Reading a minibinder interface on a flavodoxin-like protein

A tyrosine in a glycine-rich loop is the landmark of this site on a flavodoxin-like domain-containing protein from Catenovulum. No binding was measured; all structures and effects here come from computational prediction.

Target: MSRIALLVGSVYGGAEDVADNAKTLLTKAGHEANIFTDTSLDEVLKSDSDIWIVITSTTGQGDIPDNIAEVFCELKDSTPNLKGKFYAVICMGDSSYFNTFCEAGKQFDEIMFDTMAKRIVNRLEIDACETADPFEVAEPWLVSLSEKIAETA

Starting binder: SRLERGVLDTAPPEYQPALIAIFERIAAGEDAPAEELVAELERLFVEEGGLPPPLEKKRAIYRRVFEEARREARRR

This is the structural model for those sequences.
């Protein structure tokens, strides 16, 4: 059993919907999953979660959604030592705007890597040009992630 | 609808007003075929917004999103 922090960035609720479904899927697999939005890095650290999963849309011109921006900025500024923890990233974007496609997720992936946390699976990039339903894409990736979590426990 | 929220979360800000306008009409009970709503969206993007038209595969995505939104509105 692992304790999982779901760090969620969303403007209109799309990434939050993915996170709600991810929480259900991971809980059914026997993990404790908790959603974090509108919060600080300290609150995420206090959760003592072994695994951090970022689920975020990309807003504006590649920007981080406001409801996860504090955690992002604090991670970037402080680069805490998360050695022994694991992470993975889901990003939602629209490839019609190639220069900013999933930029928020890419930036999160880079700063999480800098903390010494280990990437469990490669970042998932969900493209609104390819699917109308983000969770249809996310579900098999989350199943694979859950299996990898079991292997590392 | 969750499809609506996913589209809006990924849409550039310039496209959001047209999308929101169509979603509001569906919620108010407009019974136009989804293909007509996609055509209306394209007109709002191009003629009123000064934006490029959506790609063909993107039009199919919008059609599905609008049909699901109408299905959700009818349950109300």
């Amino acid at each position: 059993m692992s304790r999982i922090a779901l760090l969620v960035g969303s403007v209109y609720g799309g990434a939050e919907d993915v996170a709600d479904n991810a929480k259900t899927l991971l809980t059914k697999a026997g993990h404790e999953a908790n959603i974090f939005t509108d919060t600080s890095l300290d609150e995420v650290l206090k959760s003592d979660s072994d695994i951090w999963i970022v689920i975020t849309s990309t807003t504006g011109q590649g920007d981080i959604p406001d409801n996860i921006a504090e955690v992002f900025c604090e991670l970037k500024d402080s680069t805490p030592n998360l050695k022994g923890k694991f992470y993975a990233v889901i990003c939602m974007g629209d490839s019609s705007y190639f220069n900013t496609f999933c930029e928020a997720g890419k930036q999160f992936d880079e700063i999480m890597f800098d903390t010494m946390a280990k990437r469990i699976v490669n970042r998932l990039e969900i493209d609104a040009c390819e699917t109308a339903d983000p969770f249809e894409v996310a579900e098999p990736w989350l199943v694979s992630l859950s299996e990898k979590i079991a292997e590392t426990a | 609808s969750r499809l609506e929220r996913g589209v809006l979360d990924t849409a550039p800000p310039e496209y959001q007003p047209a999308l929101i306008a169509i979603f509001e009409r569906i919620a108010a009970g407009e019974d136009a075929p989804a293909e007509e709503l996609v055509a209306e969206l394209e007109r709002l993007f191009v003629e009123e917004g000064g934006l490029p038209p959506p790609l063909e595969k993107k039009r199919a995505i919008y059609r599905r999103v609008f049909e699901e939104a109408r299905r959700e509105a009818r349950r109300r």

Every substitution is in the 76-residue binder. Each mutant is built on and compared with the working design, meaning the best so far.

Would Thr10→Ala with Ile61→Phe make binding worse or better? Far worse, by prediction. In the starting binder, Thr10 rests on target Met92, Gly93 and Ala128, and Ile61 on target Thr131 and Ala132. The mutant cannot be placed reliably. Shrinking one side chain or enlarging the other may spoil the fit.

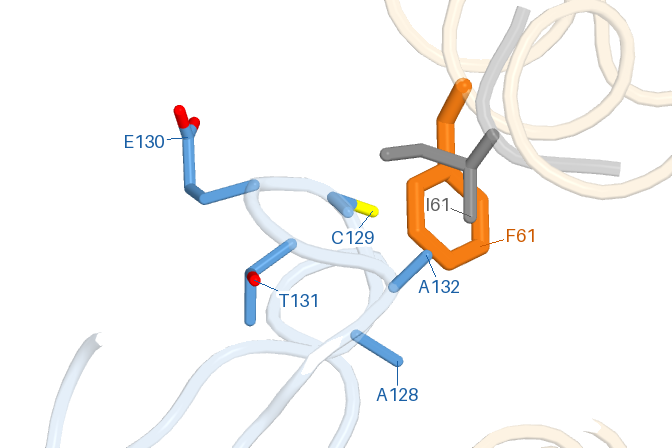
Ile61→Phe near target Cys129, Thr131 and Ala132, with the old side chain gray, the new one orange and target residues blue. Here and below, any dashes link polar atoms that lie close in one sampled model; some don't hold up in repeat predictions, and the text doesn't count them.

Does a mutant with Leu8→Val, Thr10→His, Lys57→Arg and Ile61→Phe retain less affinity? Yes, it is predicted to retain far less, and its position on the target is uncertain. Besides altering positions 10 and 61, it changes Leu8, which lies against target Tyr12, and Lys57, which pairs with target Glu130. Phe61 recurs but is never tested alone.

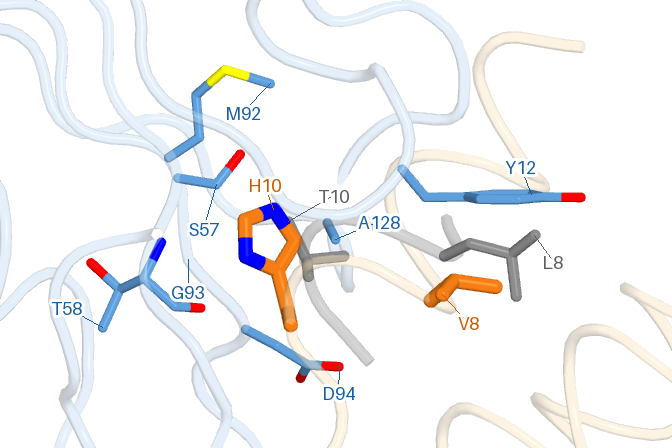
Thr10→His and Leu8→Val with target Tyr12, Met92, Gly93 and Ala128.

Do Arg2→Gln and Leu8→Val make a stronger binder? No, the prediction is weaker. Position 2, in the first helix, trades a salt bridge with target Asp133 for contact with target Asp17 and a hydrogen bond to target Asn21. The smaller Val8 still reaches target Tyr12, but binder Gln16 loses its hydrogen bond to that tyrosine, and binder Asp9 loses one to the backbone of target Gly13.

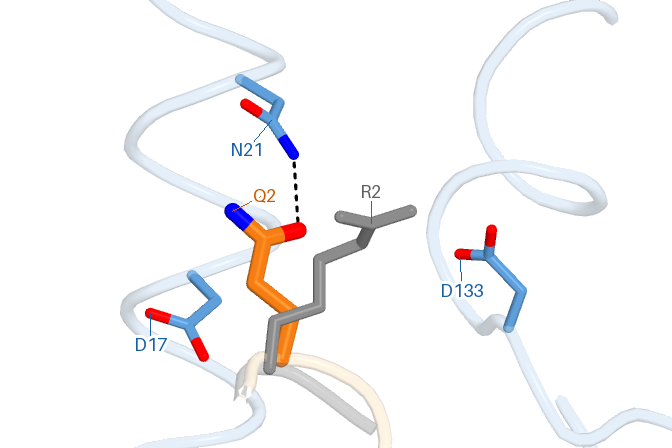
Arg2→Gln with target Asp17, Asn21 and Asp133.

Is it true that Arg2→Asn with Leu8→Phe would impair recognition? No, recognition is predicted to improve. Asn2 also gives up the salt bridge and settles against target Asp17. Phe8 keeps the contact with target Tyr12, and a ring may suit that aromatic neighbour better than leucine does. Neither substitution is isolated, and both enter the working design.

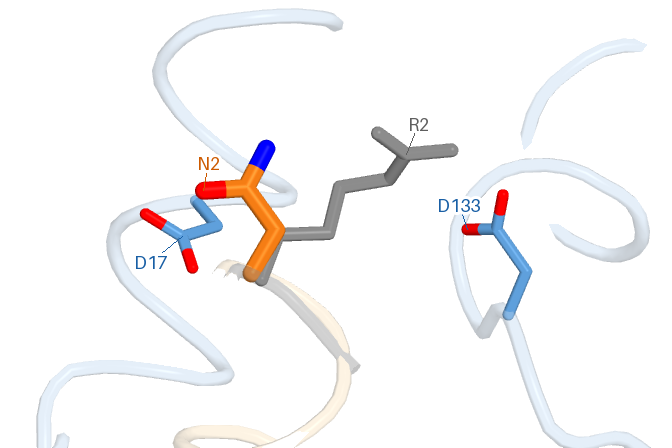
Arg2→Asn with target Asp17 and Asp133.

Do Gly6→Phe, Asp9→Glu, Thr10→Val and Lys58→His enhance binding? No, they reduce modelled binding. Phe6 adds packing from target Met92 across to Pro134, but Val10 leaves target Ala128, and His58 has only a hydrogen bond to target Asp94 where lysine had a salt bridge. Asp9 hydrogen-bonds to target Ser10 and the backbone of the tyrosine's loop, an arrangement well suited to a carboxylate. The longer Glu9 keeps much of this, though it no longer reaches the backbone of target Ala15.

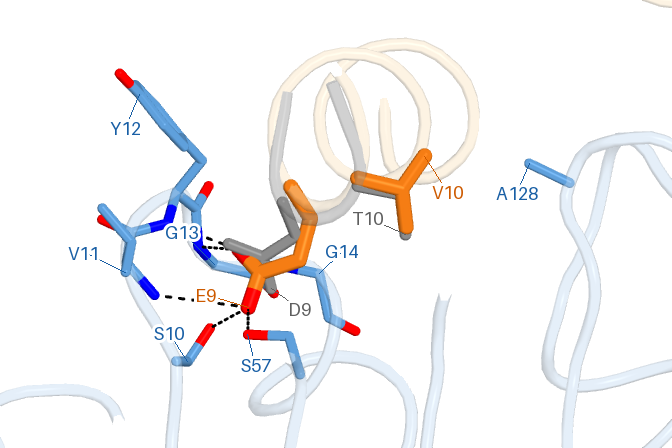
Asp9→Glu and Thr10→Val with target Ser10 through Gly14, Ser57 and Ala128.

Would Leu3→Ile, Arg5→Gln, Phe8→Ile and Val65→Ile improve, impair or maintain binding? They likely impair it greatly, and no dependable complex emerges. Leu3 had covered target Ala132 and Asp133, while Val65 only grazed that alanine. Removing the charge that Arg5 offers target Asp17, or the ring beside target Tyr12, could contribute.

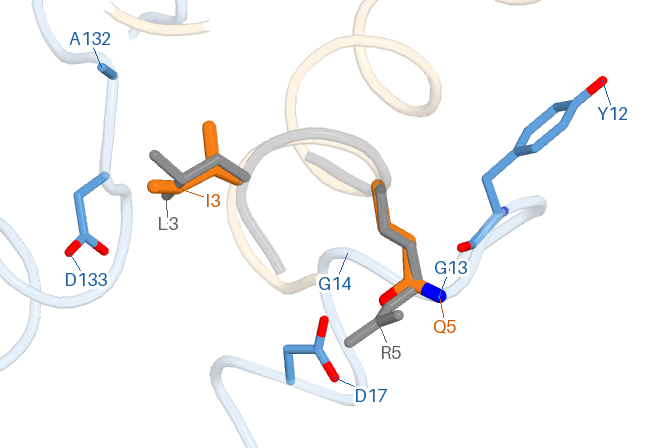
Arg5→Gln and Leu3→Ile with target Tyr12, Asp17, Ala132 and Asp133.

Would binding be worse or better with Leu3→Arg and Ile61→His? Much worse is the forecast, with no trustworthy binding geometry. The original side chains, from the first and fourth helices, both lie against target Ala132. Polar replacements plausibly suit its methyl group poorly, even with the acidic target Asp133 next door.

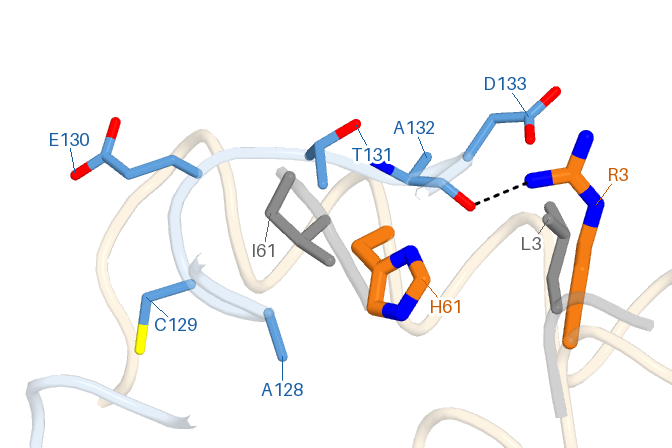
Ile61→His and Leu3→Arg with target Ala128 through Asp133.

Is affinity lower with Gly6→Ala, Ala11→Ser, Leu55→Pro and Val65→Ile? No, computed affinity is higher. Three marginal positions now make real contact: Ala6 with target Pro134, the loop residue Pro55 with target Ser96, and Ile65 with target Ala132. Ser11, like alanine, only skims target Tyr97. Binder Ile61 also gains target Cys129, while binder Lys58 trades its hydrogen bond to target Ala128 for packing. Filling small gaps may explain the gain, and all four substitutions are carried forward.

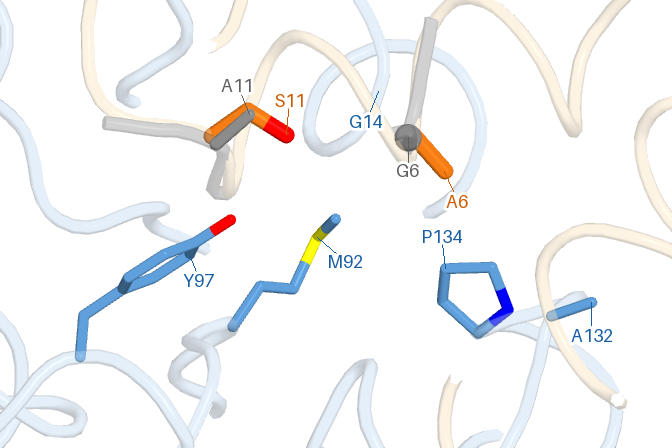
Gly6→Ala and Ala11→Ser with target Gly14, Met92, Tyr97 and Pro134.

Is a mutant with Arg5→His, Pro12→Ile, Gln16→Glu and Arg64→Asn a stronger binder? No, it is modelled as far weaker. Two salt bridges disappear: His5 only hydrogen-bonds to target Asp17, and Asn64 no longer reaches target Glu136. Ile12 loses the proline's contact with target Tyr97. Glu16 preserves the hydrogen bond to target Tyr12, but adds negative charge near an acidic surface.

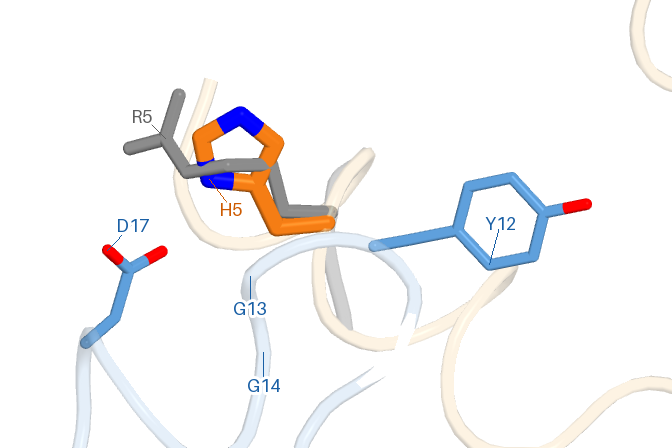
Arg5→His with target Tyr12, Gly13, Gly14 and Asp17.

Is it true that Ala32→Pro and Arg70→Leu would harm recognition? No, predicted recognition holds about steady. Neither the loop position 32 nor position 70 in the fourth helix keeps contact with the target, before or after. Binder Lys58 regains its hydrogen bond to the backbone of target Ala128 without evident benefit. The working design stands.

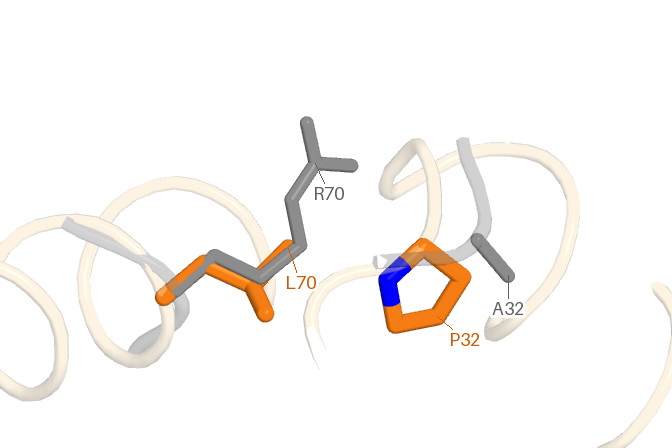
Ala32→Pro and Arg70→Leu, with no target residue near enough to draw.

Do Arg5→Tyr, Asp9→Val, Thr10→Ile and Gln16→Leu enhance binding? No, predicted binding drops sharply, and the mutant has no convincing placement. Valine cannot reproduce the hydrogen bonds of Asp9, leucine cannot hydrogen-bond to target Tyr12, and tyrosine offers target Asp17 no positive charge. This part of the site probably needs polar partners.

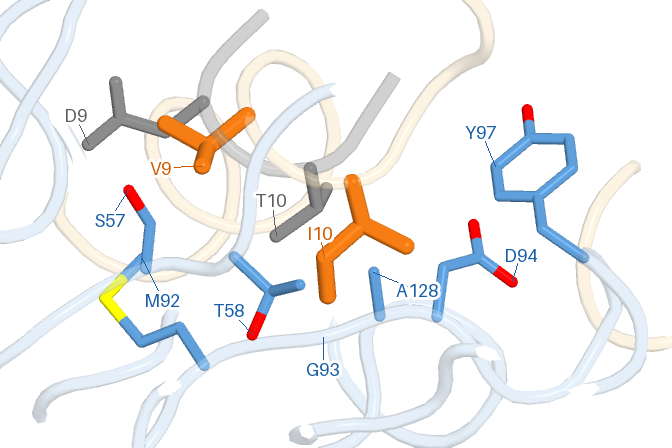
Asp9→Val and Thr10→Ile, laid onto the earlier design's pose, with target Ser57, Met92, Gly93 and Ala128.

Would Gly49→Ala with Arg70→Leu improve, impair or maintain binding? They likely leave it about the same. Position 49, in the third helix, makes no lasting target contact with either residue, and neither does position 70. Binder Lys58 swaps packing for a hydrogen bond at target Ala128. Neither substitution is kept.

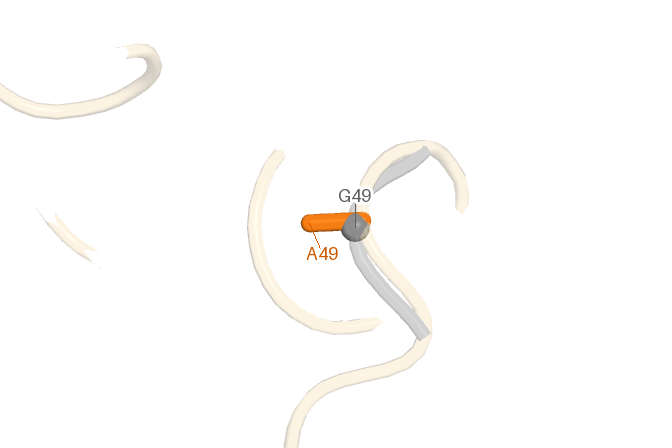
Gly49→Ala, with no target residue close enough to show.

Would Asn2→Arg and Phe8→Trp worsen or improve binding? The prediction is far worse. Arg2 restores the salt bridge to target Asp133, and Trp8 still meets target Tyr12, but binder Gln16 stops packing against that tyrosine and binder Ile61 leaves target Cys129. The larger ring may crowd its neighbours, though these modest changes do not fully explain so large a fall.

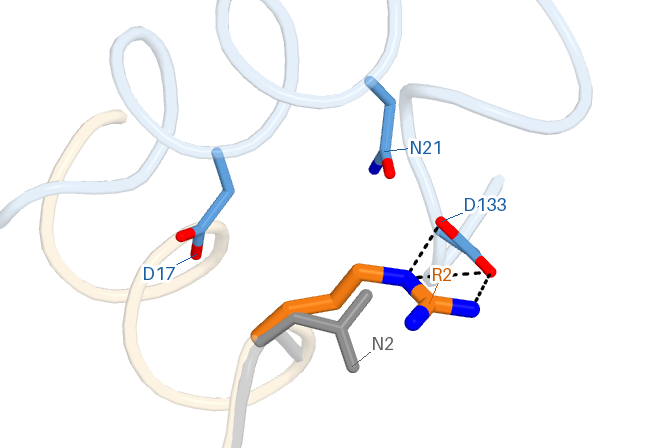
Asn2→Arg with target Asp17, Asn21 and Asp133.

Does the mutant with Leu3→Gly and Ser11→Ala retain less affinity? Yes, less is expected. Gly3 loses target Asp133 and only brushes target Ala132, and binder Ile61 slips off target Cys129. Position 11 remains at the fringe of target Tyr97, so the missing leucine is the likelier cause. Glycine may also loosen the helix.

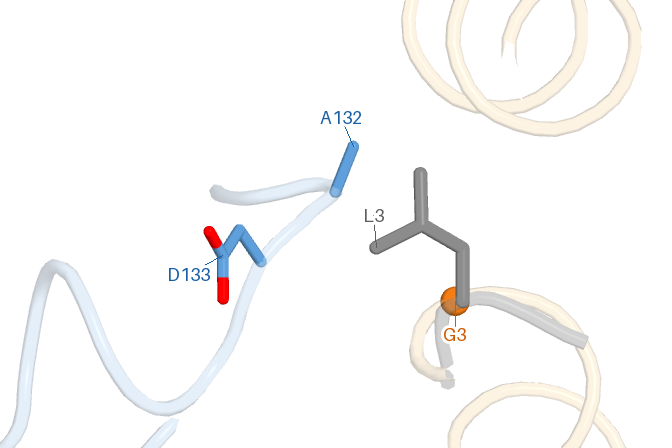
Leu3→Gly with target Ala132 and Asp133.

Do Arg5→Asn, Ala6→Tyr, Phe8→Met and Asp9→Thr give a stronger binder? No, a weaker one in the model. Thr9 keeps only target Gly14 out of the aspartate's many partners, and Asn5 reduces the salt bridge with target Asp17 to a hydrogen bond. Met8 still touches target Tyr12. Tyr6 packs widely and hydrogen-bonds to the backbone of target Thr131, but binder Leu3 loses both its contacts, perhaps displaced by the added bulk.

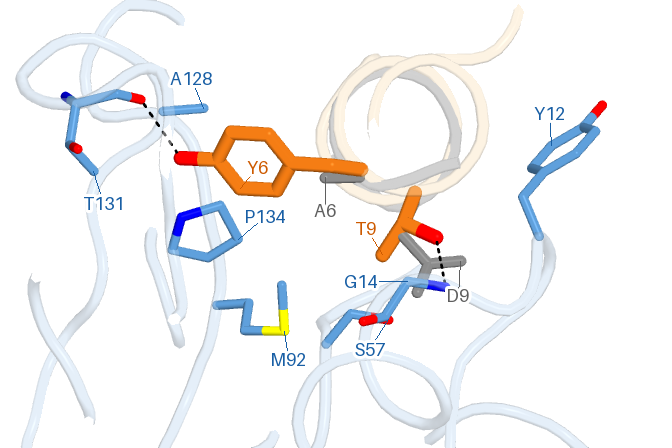
Asp9→Thr and Ala6→Tyr with target Tyr12, Gly14, Met92, Thr131 and Pro134.

Is it true that Arg5→Glu with Ile61→Leu would impair recognition? Yes, predicted recognition suffers badly. Glu5 puts a negative charge beside target Asp17, where arginine formed a salt bridge. Leu61 keeps all the isoleucine's partners and adds target Glu130, so charge repulsion is the more plausible cause.

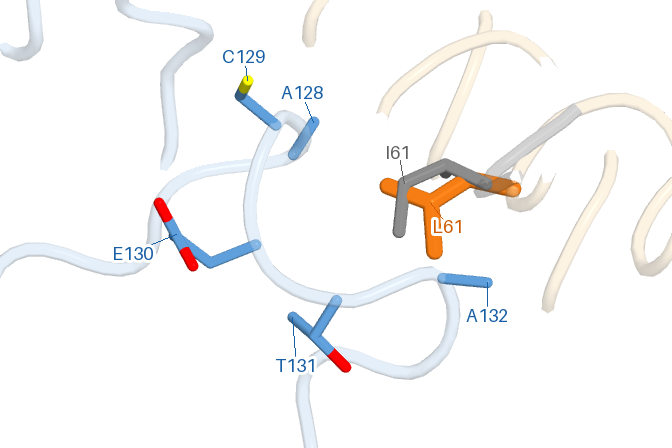
Ile61→Leu with target Ala128 through Ala132.

The best design overall carries Arg2→Asn, Gly6→Ala, Leu8→Phe, Ala11→Ser, Leu55→Pro and Val65→Ile. It is predicted to bind far better than the starting binder, with a confidently modelled interface.

Final binder: SNLERAVFDTSPPEYQPALIAIFERIAAGEDAPAEELVAELERLFVEEGGLPPPPEKKRAIYRRIFEEARREARRR

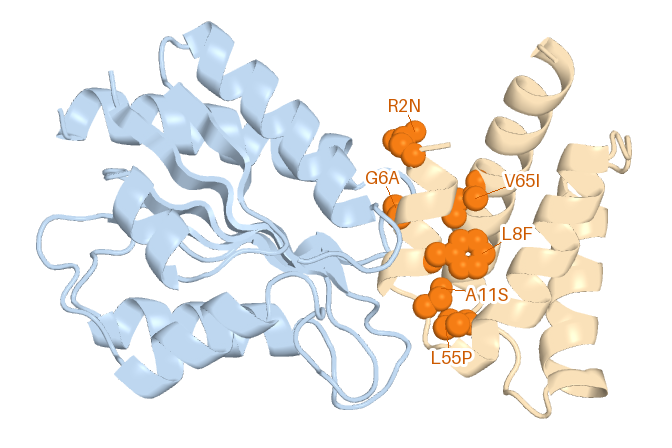
The final complex, with the target pale blue, the binder pale orange and side chains that differ from the start as orange spheres.

The predictions favor a binder that grips the target's Tyr12 loop with Asp9 hydrogen-bonding to its backbone and Phe8 and Gln16 against the ring. They favor positive side chains facing the target's acids: Arg5 at Asp17, Lys57 at Glu130, Lys58 at Asp94 and Arg64 at Glu136. Position 2 is an exception, where the best design has a neutral asparagine. Nonpolar binder residues Leu3, Ile61 and Ile65 cover target Ala132, while compact Ala6, Thr10, Pro12 and Pro55 meet target Pro134, Met92, Tyr97 and Ser96, respectively.

Because substitutions came in groups, the cautions are inferences. The predictions argue against losing the positive charge at binder position 5, replacing Asp9 or Thr10, shrinking Leu3, putting polar residues at 3 and 61, and using rings at 6 or 61 or tryptophan at 8. The changes tried away from the interface offer no predicted gain.